# Mutational analysis of a minibinder against a TehB-like protein

The target was the tellurite resistance methyltransferase TehB-like domain-containing protein from Bacillota.

Target sequence: MLAVDISPAGLKKAQKLALKEKVAITTLEANINELILPEKVDIIYSIGTLQYLKPENRKRQFEHFKAFTREGGLHVLFTFIEHPEVEIAPDWGKNEYLYGREELQSYYQDWIMLDTYEYIFDCNSSGIPHRHAARVIIAKKL

Starting minibinder sequence: GDYAVAIAVVKGDRLYVKSYDADSDDDEALAAAVLDLDGRNRRPPDPDALELVLEEDSGLKVVVMTSIKAGYVEPVVMPLALR

Computed backbone of the complex, before any changes:
Amino acid sequence: MLAVDISPAGLKKAQKLALKEKVAITTLEANINELILPEKVDIIYSIGTLQYLKPENRKRQFEHFKAFTREGGLHVLFTFIEHPEVEIAPDWGKNEYLYGREELQSYYQDWIMLDTYEYIFDCNSSGIPHRHAARVIIAKKL
Amino acid sequence: GDYAVAIAVVKGDRLYVKSYDADSDDDEALAAAVLDLDGRNRRPPDPDALELVLEEDSGLKVVVMTSIKAGYVEPVVMPLALR
């Protein structure tokens, strides 16, 4: 398993937990806007990180992640989306960027979309009740 | 703390994921997910009952990019696993 995070503290926790769970781990401290995978991989699992990928970098970075995924490989992705029923959350950070409602799917036109769905969920992480809209995709490289 | 991290492993034809509070001294999992590699989700196991011990070398390389706010773990991981 390769764990990618911008935070050294998050990576140290991941190493501790991987040792406890007896999972082989390599860590990489990286900014997702500049991340270059060190080798080809089979599965990319991303939850709650893709919102830090700036709109101007998305095409390049998704093309890179797709190119570095082996044939038959999977992308399992979650991101926050614009939705007409959901306002921008009060705790939405200056370095967090919403995806268009169908934007994430648009990067995978040449892959098999095994599943995709959106949902709205309640959140109270700021102490102020609010909602987020999200998109999940599971896509397979031909 | 504010952020969660995940540990993921492939066993046979399934991806197993456990998520944890990144800043807590408590090493108990917040949530778990199980996905078939054909893209079908499964009902999540109890995070406390799921063991990630790698008994089979699948040869598959998994990249995990998960640095989410801890308050998102349940609403994000559970819907993915239950779908």
């Amino acid at each position: 398993m390769l764990a990618v995070d911008i935070s050294p503290a998050g990576l140290k926790k991941a190493q501790k937990l991987a040792l406890k769970e007896k999972v082989a781990i390599t860590t990489l401290e990286a900014n997702i806007n500049e991340l270059i995978l060190p080798e080809k991989v089979d599965i990319i699992y991303s939850i709650g990180t893709l919102q830090y990928l700036k709109p101007e970098n998305r095409k390049r970075q998704f093309e890179h992640f797709k190119a570095f995924t082996r044939e038959g490989g999977l992308h399992v992705l979650f991101t926050f989306i614009e939705h007409p029923e959901v306002e921008i959350a009060p705790d939405w950070g200056k370095n967090e960027y919403l995806y268009g409602r169908e934007e994430l799917q648009s990067y995978y036109q040449d892959w098999i979309m095994l599943d995709t769905y959106e949902y709205i969920f309640d959140c109270n992480s700021s102490g102020i009740p609010h909602r987020h809209a999200a998109r999940v995709i599971i896509a397979k490289k031909l | 703390g504010d952020y969660a991290v995940a540990i993921a492993v492939v066993k046979g034809d399934r991806l197993y994921v456990k998520s944890y509070d990144a800043d807590s001294d408590d090493d108990e999992a917040l949530a778990a997910a199980v996905l078939d590699l054909d893209g079908r989700n499964r009902r999540p196991p109890d995070p406390d009952a799921l063991e990630l011990v790698l008994e089979e070398d699948s040869g598959l390389k998994v990249v995990v990019m998960t640095s989410i706010k801890a308050g998102y773990v349940e609403p994000v991981v559970m819907p993915l696993a239950l779908r």

None of the binders described here was made or assayed, and all structures and binding effects are predictions.

## The binder's helix and the surrounding strands and loops

Computationally, the binder carrying D38I and Y72W bound very unfavorably compared with the starting design. Y72, in the binder's helix, had rested against target F80, F121 and C123 and hydrogen-bonded to H132, whereas the binder's loop residue D38 only grazed target L114. The variant could not be placed reliably on the target. Tryptophan may have been too bulky for the tyrosine's site, but the two mutations were not separated.

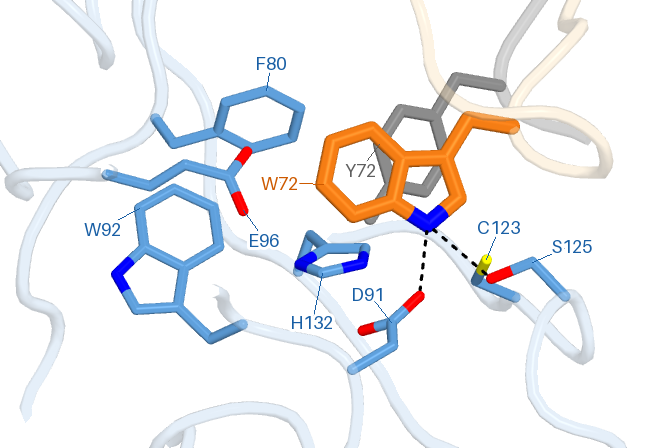
Y72W near target F80, C123 and H132, with the old side chain in gray, the new one in orange and target residues in blue. Each close-up shows one of several predicted models, with close polar atoms joined by dashes; the text counts only contacts that most of the models share.

The Y20L and V76A variant was predicted to leave the binder less able to bind than the starting design. On the binder's second strand, leucine preserved the contact of Y20 with target L17 but could not hydrogen-bond to E21. In the binder's helix, alanine no longer reached target I47 and F78. Either loss could account for the decline.

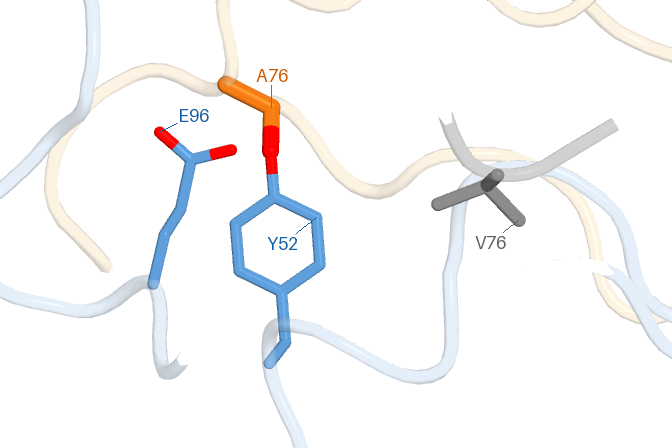
V76A with target Y52 and E96, the old binder superimposed on the new pose.

The A8S variant, set against the starting design, was a weaker binder in the prediction. Alanine and serine alike made only glancing contact with target M1 and V23 from the binder's first strand, so the local contacts did not explain the result.

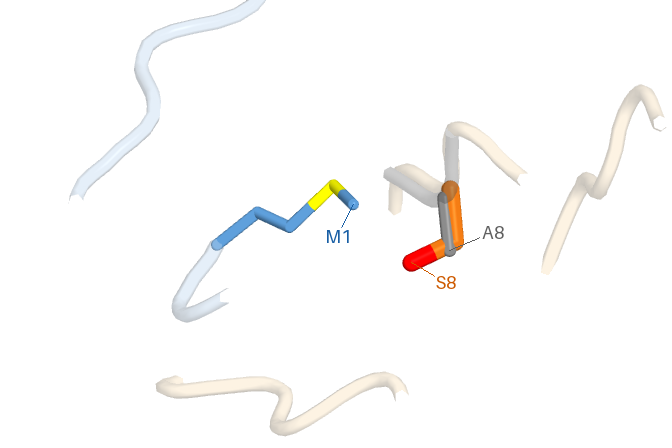
A8S beside target M1.

In the P75Q variant, predicted recognition of the target improved over the starting design. Both residues lay against target F121 and formed a backbone-mediated hydrogen bond with Y119. Since these contacts were unchanged, the benefit may have come from removing a proline, which interrupts backbone hydrogen bonding, from the binder's helix. This variant became the best design so far.

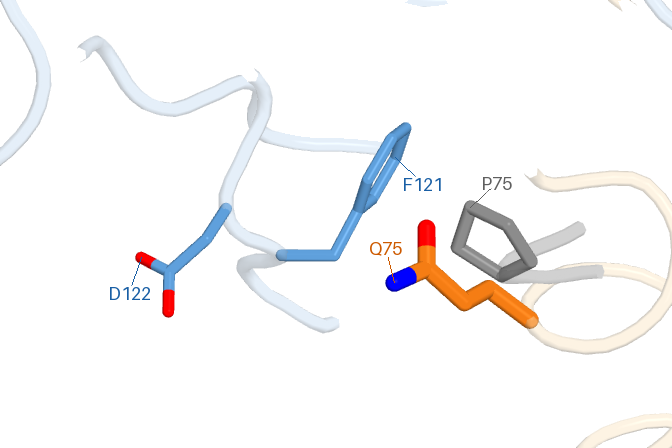
P75Q beside target F121 and D122.

The binder carrying S67E and R83H was computed to bind comparably to the best design so far. In the loop before the binder's helix, glutamate reached target Y52 but brought its negative charge close to target D5. At the binder's C-terminus, histidine exchanged a salt bridge with target D115 for contact with Y117. Gains and losses may have cancelled, and neither mutation was kept.

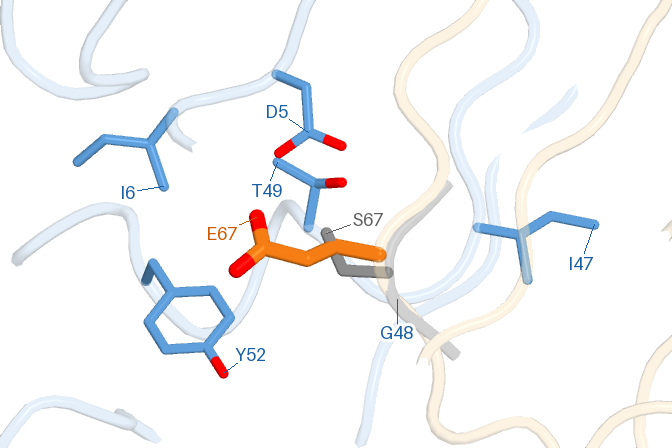
S67E near target D5, I47, T49 and Y52.

## The paired strand and its flanks

The V63A and P79R variant was expected to bind the target better than the best design so far. Position 63 lay in the binder's fifth strand, which paired with a target strand on each side. Alanine preserved the backbone hydrogen bonds to target I43 and Y45, although it no longer reached target L37 and I44. In the binder's helix, arginine retained the proline's contact with target Y119 and the backbone-mediated bond with Y117. Removing another helical proline plausibly helped, but neither mutation was examined alone. Both were carried forward.

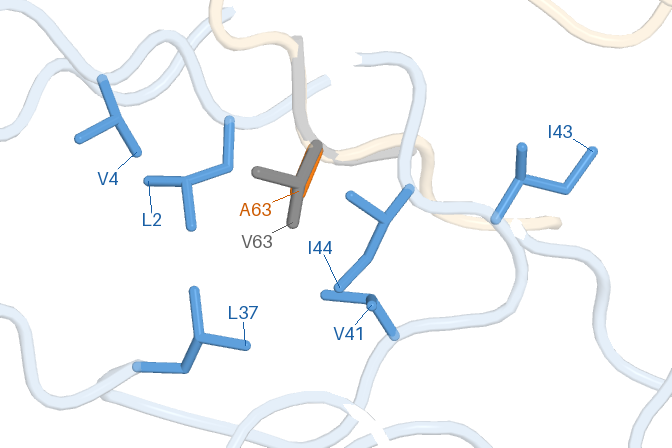
V63A among target L2, L37, V41 and I44.

Set against the best design so far, the V5I and K61P variant was a much weaker predicted binder. On the binder's first strand, isoleucine extended contact along a target helix from G10 to K13, A14 and L17. On its fifth strand, proline abolished the salt bridge between K61 and target E39. Proline also lacks a backbone NH and suits strands poorly, which may have outweighed the added packing.

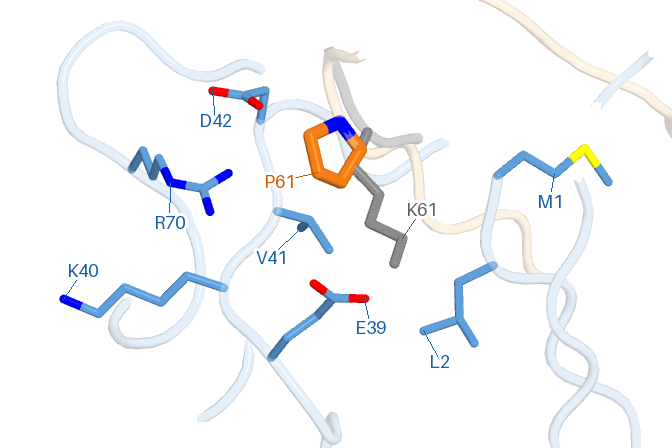
K61P near target E39, V41 and D42.

In the S67N and I68W variant, modelled recognition was poorer than in the best design so far. Both mutations lay in the loop after the binder's fifth strand. Asparagine touched target D5 but lost the backbone pairing with I47, while tryptophan added target G48 and F80 to the isoleucine's contacts with I47 and F78. Binder R79 and L80 lost their hydrogen bonds with target Y117, suggesting that the enlarged loop shifted the helix.

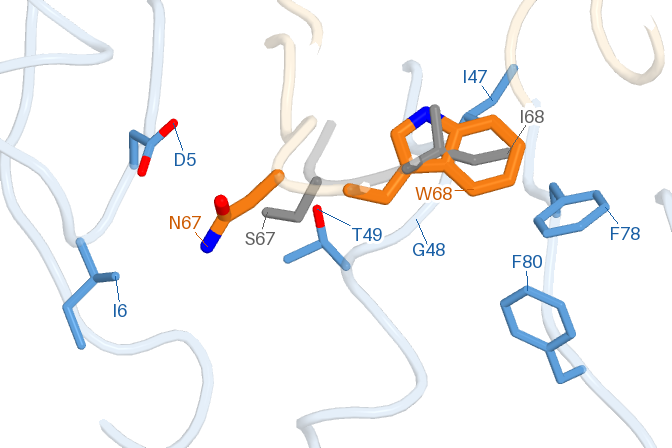
S67N and I68W near target D5, I47, F78 and F80.

Computationally, the binder carrying K61P alone bound far less favorably than the best design so far. The salt bridge with target E39 again disappeared, this time together with the backbone pairing to target I43. Proline at this strand position was thus sufficient for a large loss, and probably explained the earlier result with V5I.

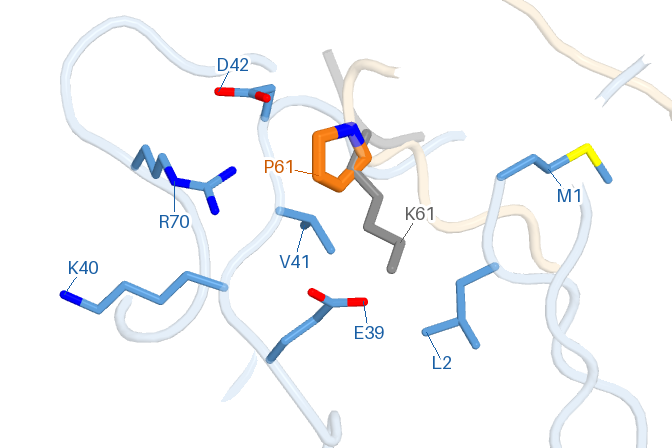
K61P alone, with target E39, K40, V41 and D42.

The I7V and I68T variant was predicted to be much less able to bind than the best design so far. I7, on the binder's first strand, had filled a largely hydrophobic patch formed by target M1, A14, L17, A18, E21 and V23, and the shorter valine fell away from A14 and E21. In the binder's loop, threonine gained a backbone hydrogen bond with target G48 but lost contact with F78. Both mutations removed nonpolar surface, a likely cause of the decline.

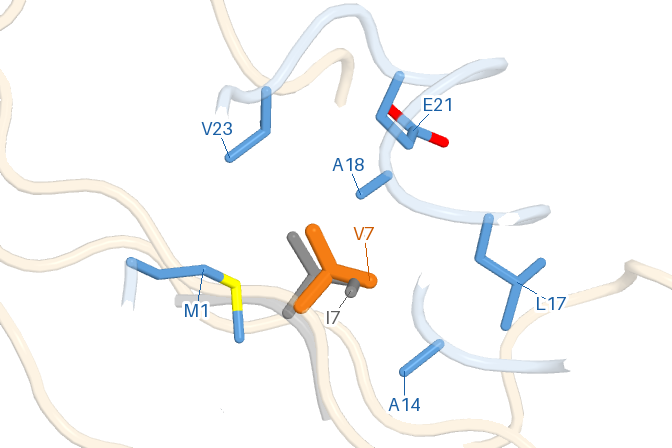
I7V among target M1, A14, L17, A18 and V23.

The Y20A and I68T variant, set against the best design so far, was modelled as a far weaker binder. Alanine still touched target L17 but, like leucine before it, could not hydrogen-bond to E21. Threonine made only marginal contact where binder I68 had rested on target I47 and F78. Every variant altering position 20 or 68 had fared worse, which suggested that the original side chains mattered, although each variant included a second mutation.

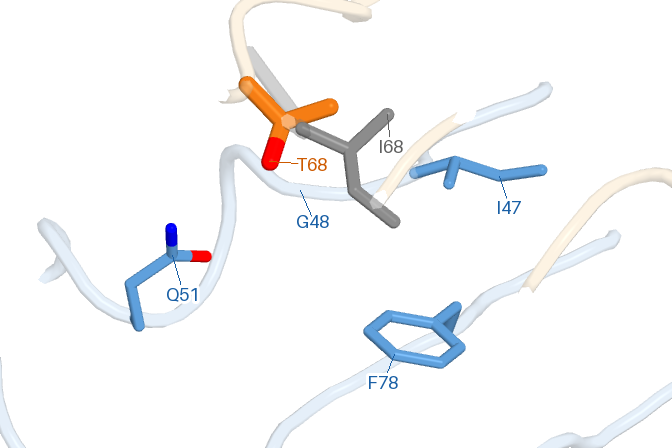
I68T near target I47, G48, Q51 and F78.

In the E56M and R83K variant, predicted recognition was far poorer than in the best design so far. Binder E56 had occupied a loop at the fringe of the interface, near target K22, and binder R83 had lain against target Y117. No dependable arrangement of the complex emerged, and these sparse contacts did not explain so large a loss.

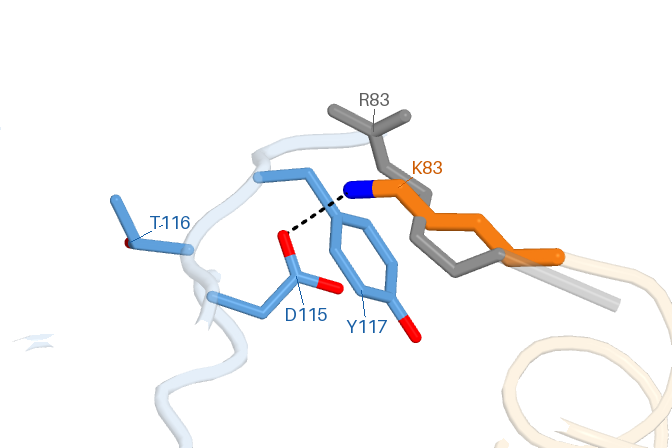
R83K near target D115, T116 and Y117.

The binder carrying D26V and M65F was computed to bind very unfavorably compared with the best design so far. Binder loop position 26 only brushed target K13, before and after. M65, in the fifth strand, had occupied a pocket lined by target L35, I44, S46, T49 and F65. Phenylalanine additionally reached target V4, I32 and L37, but binder residues 65 and 67 both lost their backbone pairing with target I47. The rigid ring may have filled the pocket at the cost of prying the strands apart.

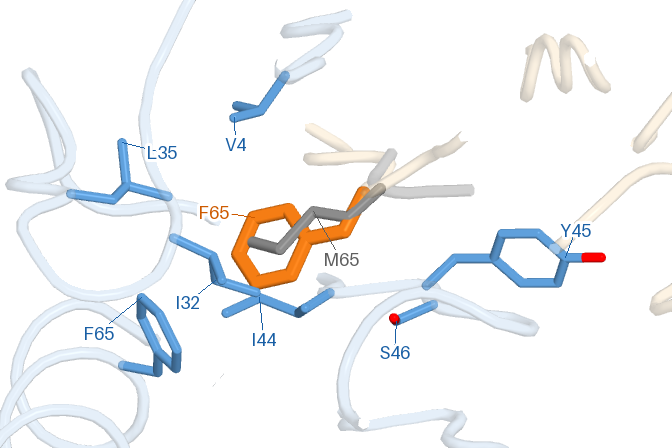
M65F among target V4, I32, L35, I44 and F65.

## The surface around target Y45 and I47, and the outer loops

The T66V variant was expected to leave the binder about as able to bind as the best design so far. At the end of the binder's fifth strand, valine kept the contact with target Y45 and added one with I47, while a backbone-mediated hydrogen bond with T49 was lost. The exchange appeared even, and the variant was not adopted.

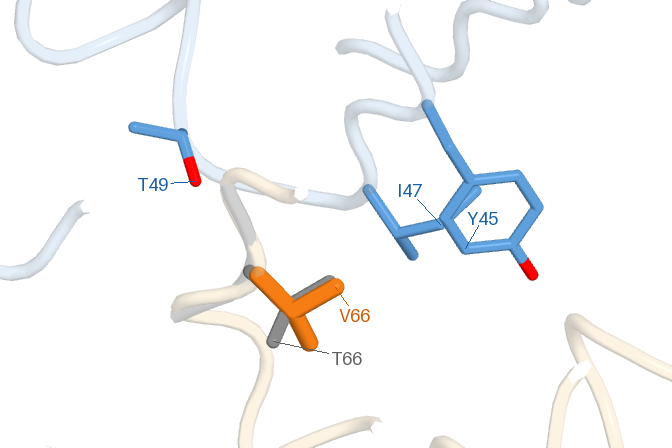
T66V beside target Y45, I47 and T49.

The S67Q variant, set against the best design so far, was a roughly equivalent binder in the prediction and was not retained. Glutamine preserved the loop's backbone-mediated bonds with target I47 and T49, hydrogen-bonded to D5 and lay against T49 and Y52, all without evident benefit. This tolerance pointed toward I68W as the cause of the earlier loss with S67N, although asparagine was never examined alone.

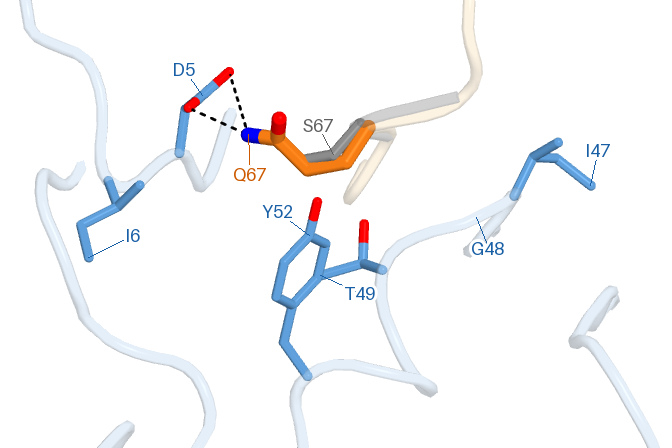
S67Q near target D5, I47, T49 and Y52.

In the E56N and K69E variant, computed recognition was much poorer than in the best design so far. Binder position 56, already peripheral, made no persistent contact as asparagine. In the loop before the binder's helix, K69E replaced a salt bridge to target D91 with a hydrogen bond to S125. Charge reversal near an aspartate was a plausible cause. However, both variants lacking E56 fared very poorly, so that residue may have had a role that its contacts did not reveal.

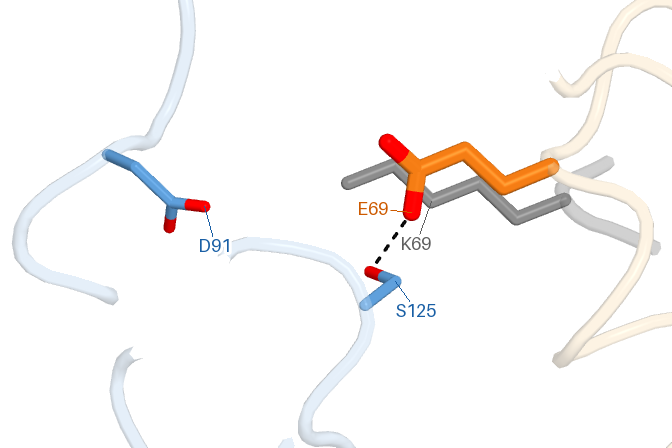
K69E with target D91 and S125.

Computationally, the binder carrying V17W bound much less favorably than the best design so far. V17, on the binder's second strand, had sat against target Y45, and with tryptophan the position of the binder became uncertain. The space beside the tyrosine was probably too tight for an indole ring.

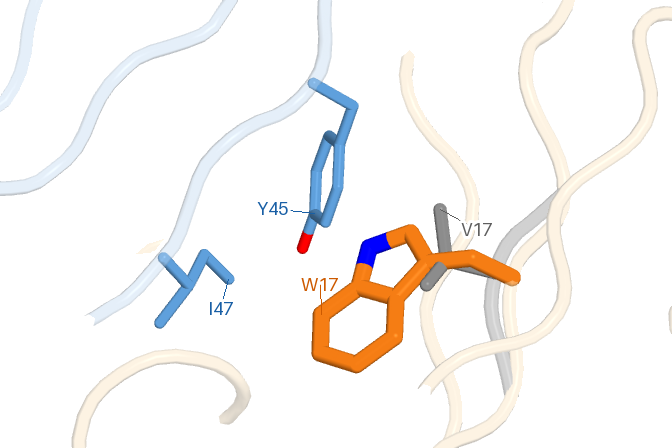
V17W near target Y45 and I47.

The P44Y and T66V variant was predicted to be far better able to bind than the best design so far, and both mutations were kept. Binder V66 again lay against target Y45 and I47, whereas binder loop position 44 made no lasting target contact as either proline or tyrosine. Elsewhere, binder I68 gained backbone pairing with target I47, and binder Y72 a hydrogen bond to target S125. Because T66V alone had been neutral, the gain appeared to require P44Y, by itself or together with the valine. Direct contacts did not explain this effect, which may have arisen from a change in the binder's own conformation.

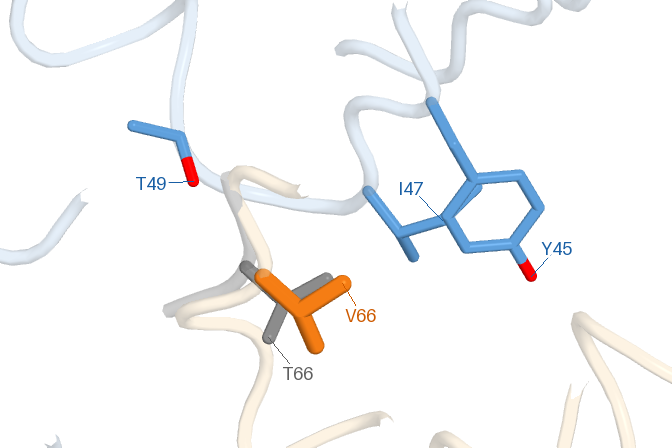
T66V, in the variant also carrying P44Y, with target Y45, I47 and T49.

## The complete interface

The best design overall carried P44Y, V63A, T66V, P75Q and P79R. It was predicted to bind far better than the starting design, and its interface was modelled with confidence.

Final sequence: GDYAVAIAVVKGDRLYVKSYDADSDDDEALAAAVLDLDGRNRRYPDPDALELVLEEDSGLKVAVMVSIKAGYVEQVVMRLALR

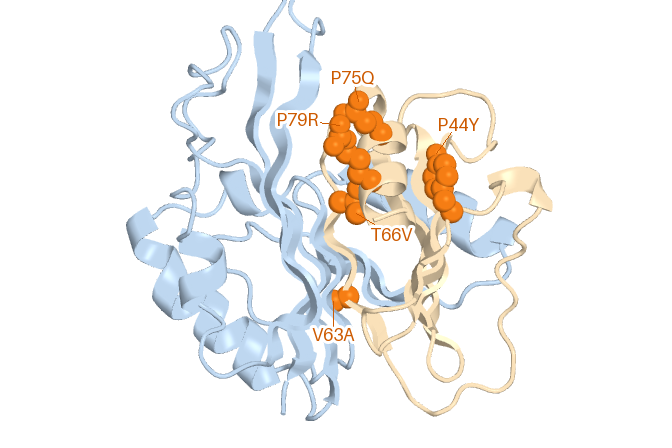
The final complex, with the target in pale blue, the binder in pale orange and side chains that differ from the start as orange spheres.

The predictions favored a binder whose fifth strand paired with target L2 and V4 on one side and with the stretch from D42 to I47 on the other. Along this strand they favored lysine at 61, facing target E39, and flexible methionine in the pocket at 65, with alanine accommodated at 63 and valine at 66. Beside it, the preferred binder side chains were medium-sized and hydrophobic: I7 against the target helix, V17 against target Y45, and I68 against target I47 and F78. The best design also kept binder Y20 and Y72 hydrogen-bonded to target E21 and H132, respectively, binder V76 against target F78, and binder K69 and R83 in salt bridges with target D91 and D115. Binder position 67 tolerated longer polar side chains.

Every improving variant replaced a binder proline, at 75 or 79 in the helix or at 44 in a loop, although only P75Q was examined alone. The predictions most clearly disfavored proline at 61 and tryptophan at 17, and less strongly serine at 8. The paired mutations argued more tentatively against larger aromatics at 65, 68 and 72, smaller residues at 7, 20, 68 and 76, an acid at 69, and replacement of E56. Added side-chain contact did not improve predicted binding in variants that also lost backbone pairing with the target.